User: The target is an antitoxin SocA-like Panacea domain-containing protein from Sutterellaceae.

Target sequence: MTACEKAIRYLLAKMDEESGDVMTLPVLQKLLYYSQGFSLTMTGKPLFEEDFEVWQMGPVIPALFEKYGKEPGFRILNSSETGDPGLTADEKEGLDQVYLVYGQFSGWKLRDLVLADPLIAGAPIPSVIPKAAMRDAFLARLEVSGAYEADF

Starting binder: MLTAEEYNQLFAELDKVLTEAAEKDKVTKEIIEALIEIFKKHPVNPFPLDEFSSAEELVEYLSDILGIKYPPSIIFENIDDEELLERLKKIKR

A model of the two together, with the target as the first chain:
């Protein structure tokens, strides 16, 4: 299992436990975006190797559209996996913090946040977001706010 | 399977129509017709067009998926749900 797949399983289990809602691919993509940003800034390492692209509705990992885009309504129904998929304690803490901040937002609030993101706003569609650009932008956001988790 | 370009075209067209509905607090017959024309143009799409029970359910669902605010005060202006649902099922085949 890739690190991205492990992160996805963890977020799916978290949403099922916290709200019982069905995860959709657009919401998952945005939670993964913030999870990667948290990892790049807080640990100095990517949570996963896949790069985001700028698409019409925000940041997207295109391979996930290939994997999950066939399901009606972009529903992520393959959540039969139980509990911890083998993530490190630091990885789980990062995902928990991101879910605490962003997991309770509606899809439209998440969309508003990502489309106001300087990496996304005005970027070509499609275009690749390099990890270094992502790290620099998320660091700049933290420096302005003075808080690490509240302003993602 | 849709390409990245096809996904982005579909999303951009839906976004424009659904954003208009949200800004006006209203779904008119013209908005419903625009949605139908988008689905006819993109008959291969990921939406469960045969699973909806009303225009309200359709518009709320699409808004949620695209991340467009669905105003709680939104009004559906003289929309025939049965006609809409039959048209959607024909597109799905």
């Amino acid at each position: 299992m890739t690190a991205c797949e492990k992160a996805i399983r963890y977020l799916l289990a978290k949403m099922d436990e916290e709200s019982g809602d069905v995860m959709t691919l657009p919401v998952l993509q945005k939670l993964l975006y913030y999870s990667q940003g948290f990892s790049l800034t807080m640990t100095g390492k990517p949570l996963f190797e896949e790069d985001f692209e700028v698409w019409q509705m925000g940041p997207v990992i295109p391979a996930l559209f290939e994997k999950y885009g066939k399901e009606p309504g972009f529903r992520i129904l393959n959540s039969s996996e139980t509990g911890d998929p083998g993530l490190t304690a630091d990885e789980k803490e990062g995902l928990d913090q991101v879910y605490l901040v962003y997991g309770q937002f509606s899809g439209w609030k998440l969309r508003d946040l990502v489309l106001a993101d300087p990496l996304i706003a005005g970027a070509p569609i499609p275009s690749v977001i390099p990890k270094a650009a992502m790290r620099d932008a998320f660091l700049a956001r933290l420096e302005v706010s003075g808080a690490y988790e509240a302003d993602f | 399977m849709l390409t990245a370009e096809e996904y982005n075209q579909l999303f951009a067209e839906l976004d424009k129509v659904l954003t208009e509905a949200a800004e006006k607090d209203k779904v008119t017959k013209e908005i419903i017709e625009a949605l139908i024309e988008i689905f006819k143009k993109h008959p291969v799409n990921p939406f469960p067009l045969d699973e909806f029970s009303s225009a309200e359910e359709l518009v709320e669902y699409l808004s949620d998926i695209l991340g467009i605010k669905y105003p709680p005060s939104i009004i559906f202006e003289n929309i025939d749900d049965e006609e809409l649902l039959e048209r959607l099922k024909k597109i799905k085949r």

Reply: All structures and binding outcomes here are computed predictions, not measurements.

User: Does changing the binder with Y7→R, P46→V and F47→L sacrifice binding strength?

Reply: Yes, predicted strength drops, so the starting design remains the running best. R7 gains a salt bridge with target E53 and still touches W55, but gives up the tyrosine's packing on F65 and F74. Binder positions 46 and 47 also leave F74, suggesting that one charge pair cannot replace this aromatic packing.

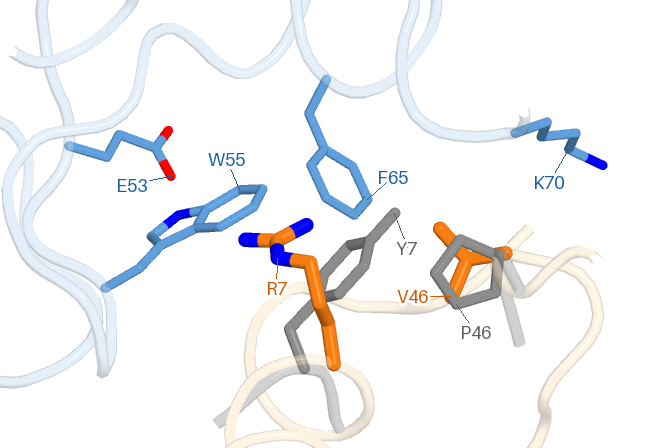
Y7→R and P46→V near target E53, W55, F65 and K70, with the old binder overlaid on the new pose, old side chains gray, new ones orange and target residues blue. Dashes in these pictures mark polar contacts in a single prediction; the text counts only contacts that most of the models share.

User: Can I order A4→D with L66→I without worrying about losing binding?

Reply: No, predicted binding falls sharply, with no reliable pose. Previously, A4 in the first helix lay against target W55, while L66 in the third packed on M57 and hydrogen-bonded through its backbone to R111. A charge beside tryptophan or a β-branched helix residue could each be responsible.

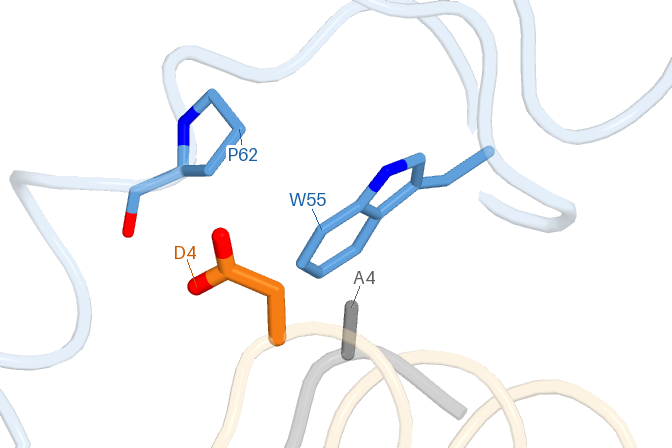
A4→D with target W55 and P62.

User: Is P48→D, E51→A and Y61→E an improvement over the running best?

Reply: Yes, a large predicted improvement, and it becomes the running best. In the binder's loop, A51 takes over from P48 against target P72, giving up a salt bridge to R75. E61 keeps the tyrosine's packing and hydrogen bond at target G73, and binder F11 gains contact with W55. These modest differences don't explain so large a gain.

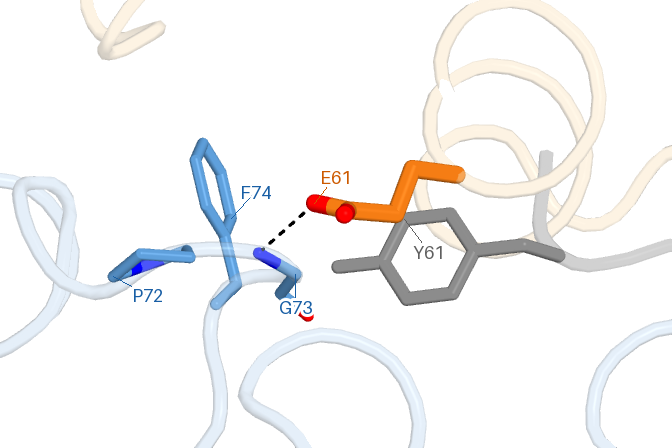
Y61→E with target P72, G73 and F74.

User: Is binding enhanced by N8→M, F11→V and P46→Y?

Reply: No, it is predicted to diminish, and the pose shifts. M8 reaches target V60, P62 and F65 but cannot make asparagine's hydrogen bond to the Q56 backbone. The smaller V11 loses target W55 and Q56, while Y46 moves from F74 toward G69 and K70. The new packing apparently fails to compensate.

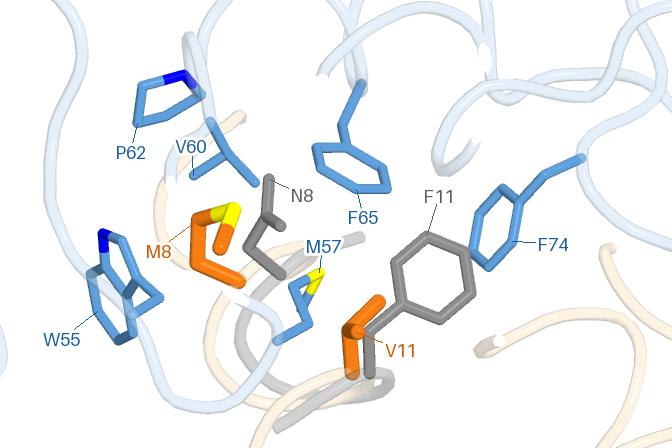
N8→M and F11→V near target W55, M57, V60, P62, F65 and F74, with the old binder overlaid on the new pose.

User: Does Y7→M with S53→K and Y70→E cost binding strength?

Reply: Yes, the predicted loss is large. M7 still packs on target W55 and F65 but lacks the hydroxyl that bonded to E66. Binder positions 53 and 70 have little target contact before or after, though their new charges could act indirectly.

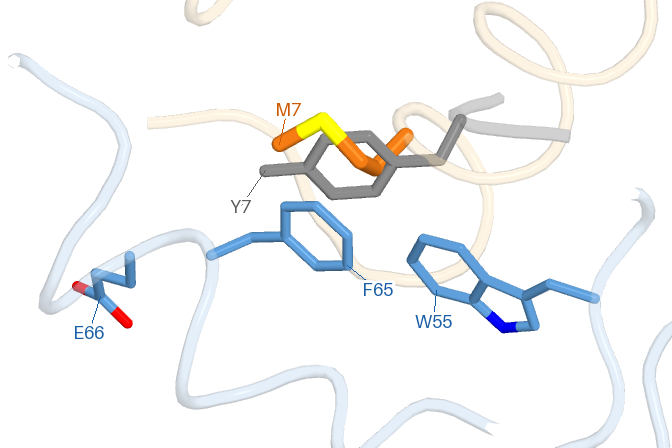
Y7→M with target W55, F65 and E66.

User: Can I order F47→Q with L66→I and expect binding to hold?

Reply: No, modelled binding drops steeply, and the pose moves. Polar Q47 abandons target F74, and I66 loses the backbone hydrogen bond to R111. Both variants containing I66 fare badly, but neither isolates it.

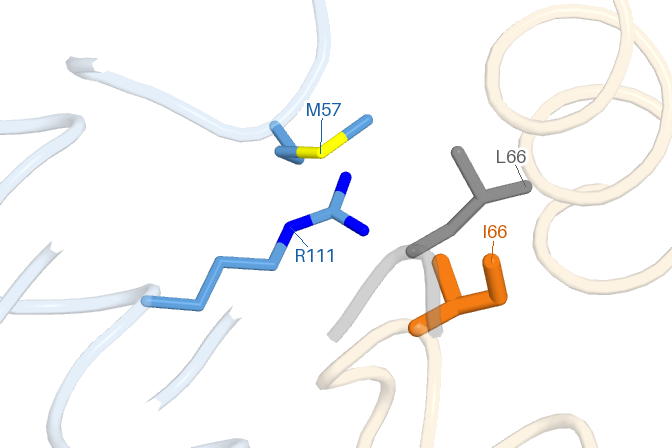
L66→I with target M57 and R111.

User: Does D15→L with A51→T improve on the running best?

Reply: No, it is predicted to be much weaker. In the first helix, D15 forms a salt bridge with target R111 and a hydrogen bond with Q56. Leucine keeps only packing on Q56, a likely poor trade at this polar site. T51 also loses target P72.

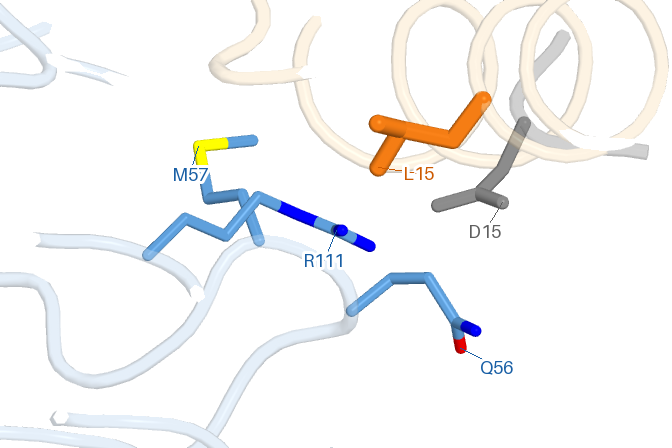
D15→L with target Q56, M57 and R111.

User: Do M1→N and G67→N enhance binding?

Reply: No, computed binding is greatly diminished. N1 largely loses methionine's packing on target E66. N67 adds a hydrogen bond to target K30 and packs on G107 and R111, which glycine only grazed, but binder F47 leaves F74. The loop may need glycine's flexibility.

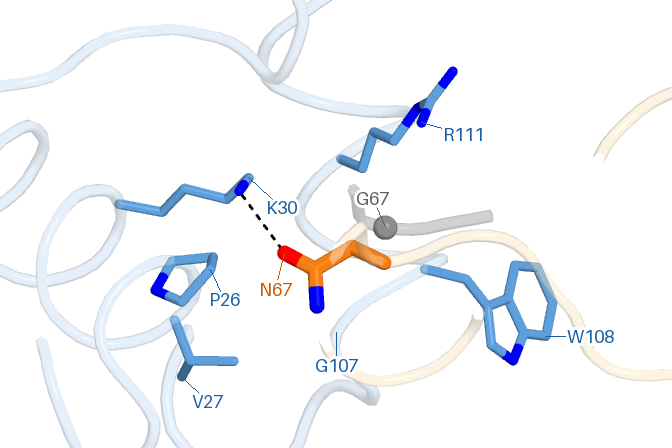
G67→N with target P26, V27, K30, G107, W108 and R111.

User: Is strength sacrificed with Y7→M and K69→G?

Reply: Yes, heavily, in the prediction. M7 packs on target F65 and F74 but loses W55 and the E66 hydrogen bond. In the loop after the binder's third helix, glycine removes the long lysine chain that rested on target W108.

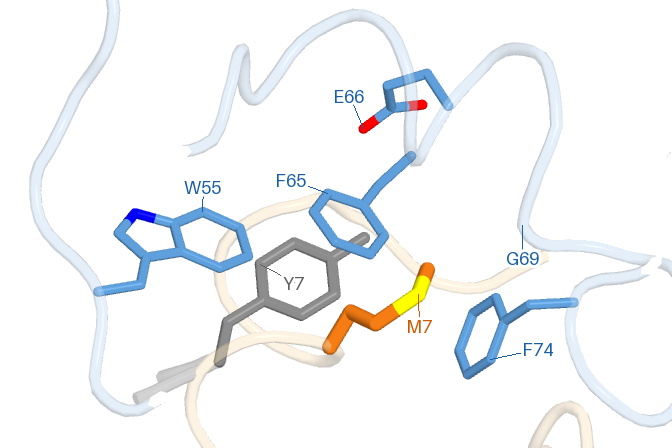
Y7→M with target W55, F65, E66, G69 and F74.

User: Could I order Y7→M with K69→E without losing binding?

Reply: No, expected binding is far lower. E69 still packs on target W108, and M7 touches W55, F65 and F74. However, the hydrogen bonds from binder positions 7 and 8 to target E66 and Q56 disappear. Keeping contact with W108 does not rescue this variant.

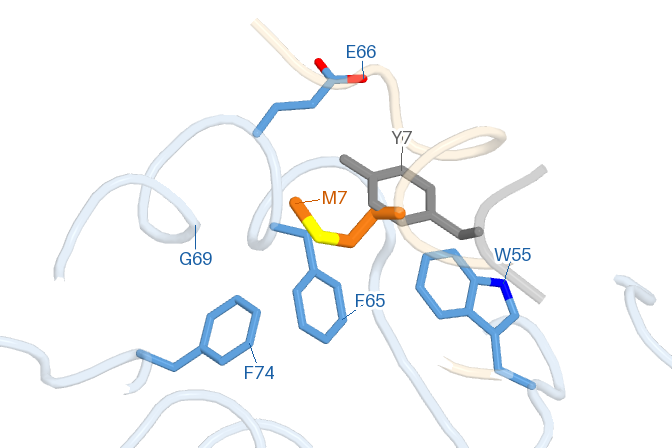
Y7→M with target W55, F65, E66, G69 and F74.

User: Is Y7→F, P46→F and E61→N better than the running best?

Reply: No, it is a large predicted setback. F7 packs on target W55, M57, F65 and F74 but cannot hydrogen-bond to E66. F46 keeps proline's contact with target F74, while the shorter N61 loses G73. Extra hydrophobic contact seems not to offset the lost hydrogen bonds.

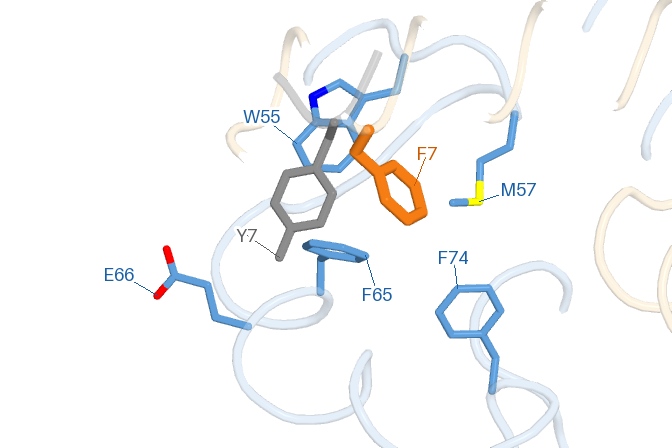
Y7→F with target W55, M57, F65, E66 and F74.

User: Is binding enhanced by A4→Y, N8→A and E61→H?

Reply: No, it falls substantially in the model. Y4 sits against target P62 and A63 instead of W55 and P126, perhaps because it is too bulky for alanine's spot. A8 and H61 lose the hydrogen bonds to the target backbone at Q56 and G73.

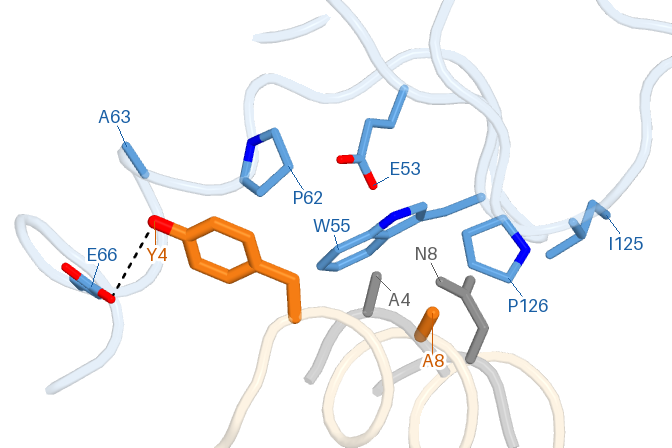
A4→Y and N8→A with target E53, W55, P62, A63, E66, I125 and P126.

User: Do E61→Q and L66→Q sacrifice strength?

Reply: Yes, predicted strength is greatly reduced. Q66 retains the backbone bond to target R111, but Q61, despite matching glutamate's length, only brushes G73. Glutamate's charge may help it accept that hydrogen bond, though replacing a hydrophobic leucine could also hurt.

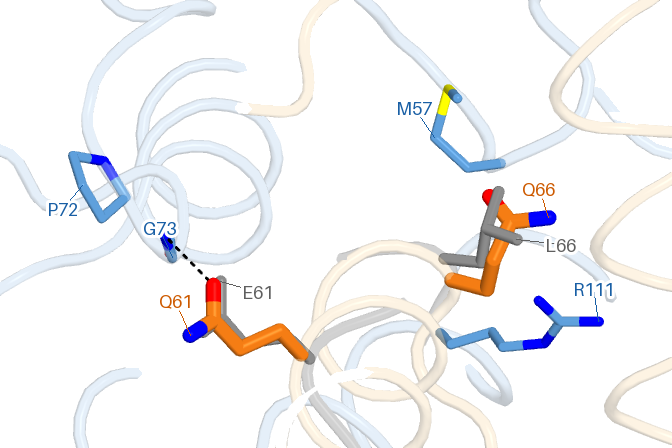
L66→Q and E61→Q with target M57, P72, G73 and R111.

User: Can I order A4→S with I65→M without worrying about binding?

Reply: Yes, binding is predicted to improve, and this becomes the running best. S4 stays small enough to pack on target W55 and P126 while adding a hydrogen bond to E53. In the third helix, flexible M65 keeps target F74 and trades G73 for the hydrophobic P26 and F65. Either change could supply the gain, which comes despite binder A51 leaving P72.

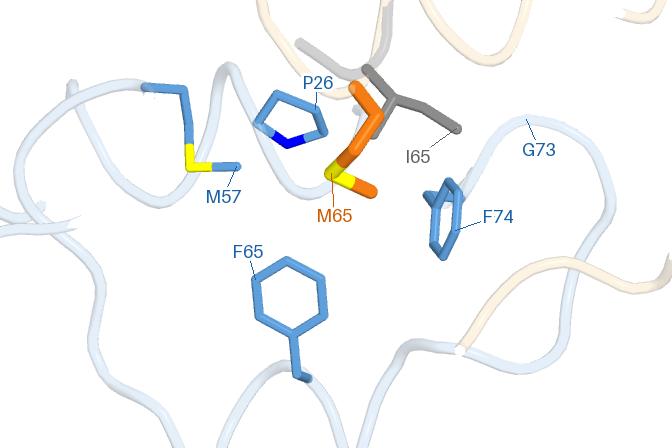
I65→M with target P26, M57, F65, G73 and F74.

User: Is E61→Y with K89→R an improvement?

Reply: No, predicted binding is far worse. Y61 keeps both interactions with target G73, and binder position 89 has no lasting target contact either way. Elsewhere, binder S4 loses its bond to E53 and F11 loses W55. With the earlier Y61→E result, this suggests glutamate suits the position better, although the local contacts don't show why.

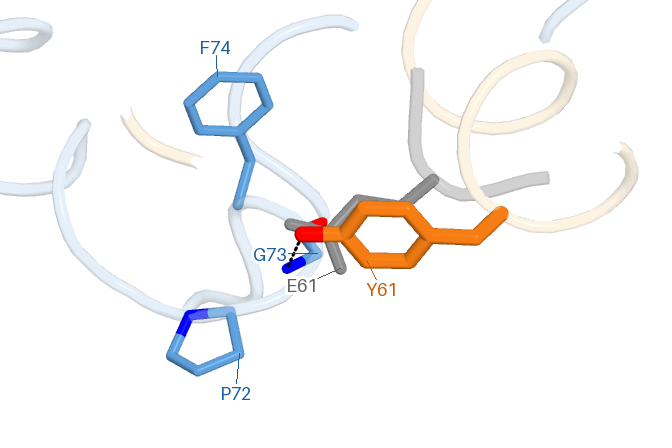
E61→Y with target P72, G73 and F74.

User: On this running best, do Y7→M and K69→G enhance binding?

Reply: No, predicted binding again declines sharply. M7 keeps tyrosine's partners, target W55 and F65, while G69 scarcely reaches W108. That is the only clear contact loss, though methionine may also fit less snugly than a ring.

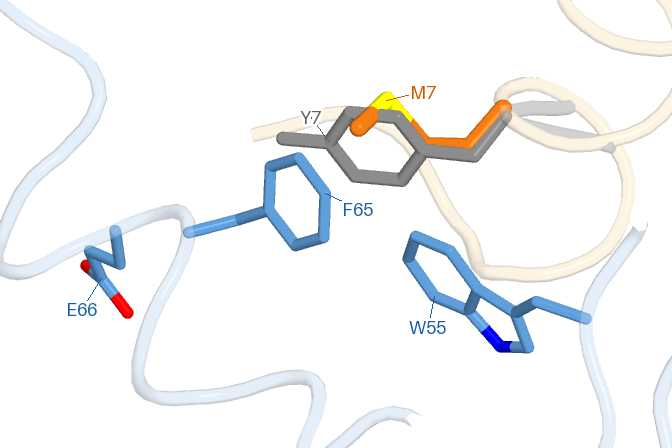
Y7→M with target W55, F65 and E66.

User: Does T19→Q with K69→G give up strength?

Reply: Yes, a great deal, according to the model. Q19 only skims target R111, where threonine had no stable contact, and G69 again loses most contact with W108. The pose shifts, and binder S4 leaves E53 and P126. This loss with Y7 intact strengthens the suspicion that binder position 69 needs a side chain.

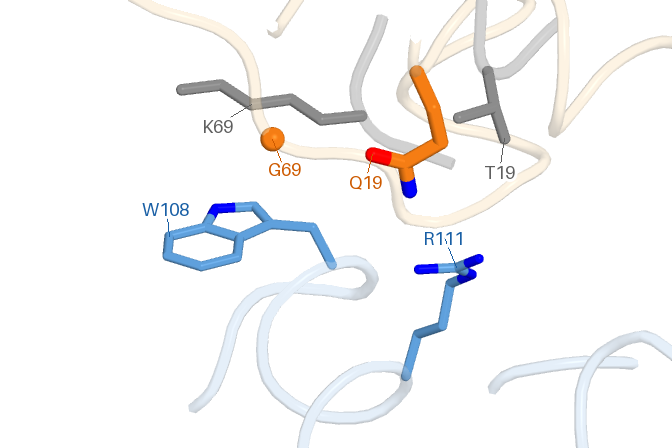
K69→G and T19→Q with target W108 and R111.

User: Which design is best overall?

Reply: The one carrying P48→D, E51→A, Y61→E, A4→S and I65→M. Its interface is confidently modelled, and its predicted binding is far better than the start's.

Final binder: MLTSEEYNQLFAELDKVLTEAAEKDKVTKEIIEALIEIFKKHPVNPFDLDAFSSAEELVEELSDMLGIKYPPSIIFENIDDEELLERLKKIKR

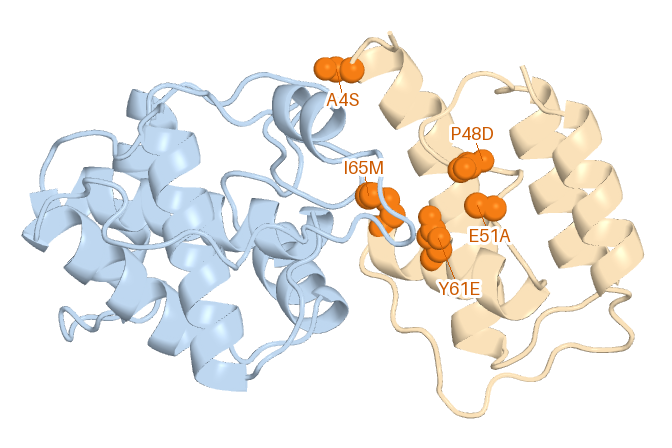
The final complex, with the target pale blue, the binder pale orange and side chains that differ from the start as orange spheres.

User: What does this target want from a binder?

Reply: The predictions favor hydrophobic packing on target W55, M57, F65 and F74, bordered by specific polar contacts. On the binder, that means aromatic Y7 and F11, P46 and F47 against target F74, and flexible M65 reaching toward target P26.

Around that core, they favor a small hydrogen-bonding serine at binder position 4 for target E53, N8 for the Q56 backbone, acidic D15 for Q56 and R111, and E61 for the G73 backbone. Binder L66 offers its backbone to R111, and K69 lays its long side chain on W108.

They disfavor variants with bulk or charge at binder position 4, replacements for Y7, L66 or G67, glycine at 69, or nonpolar residues in place of N8 and D15. Every step combines changes, so these individual preferences remain inferences.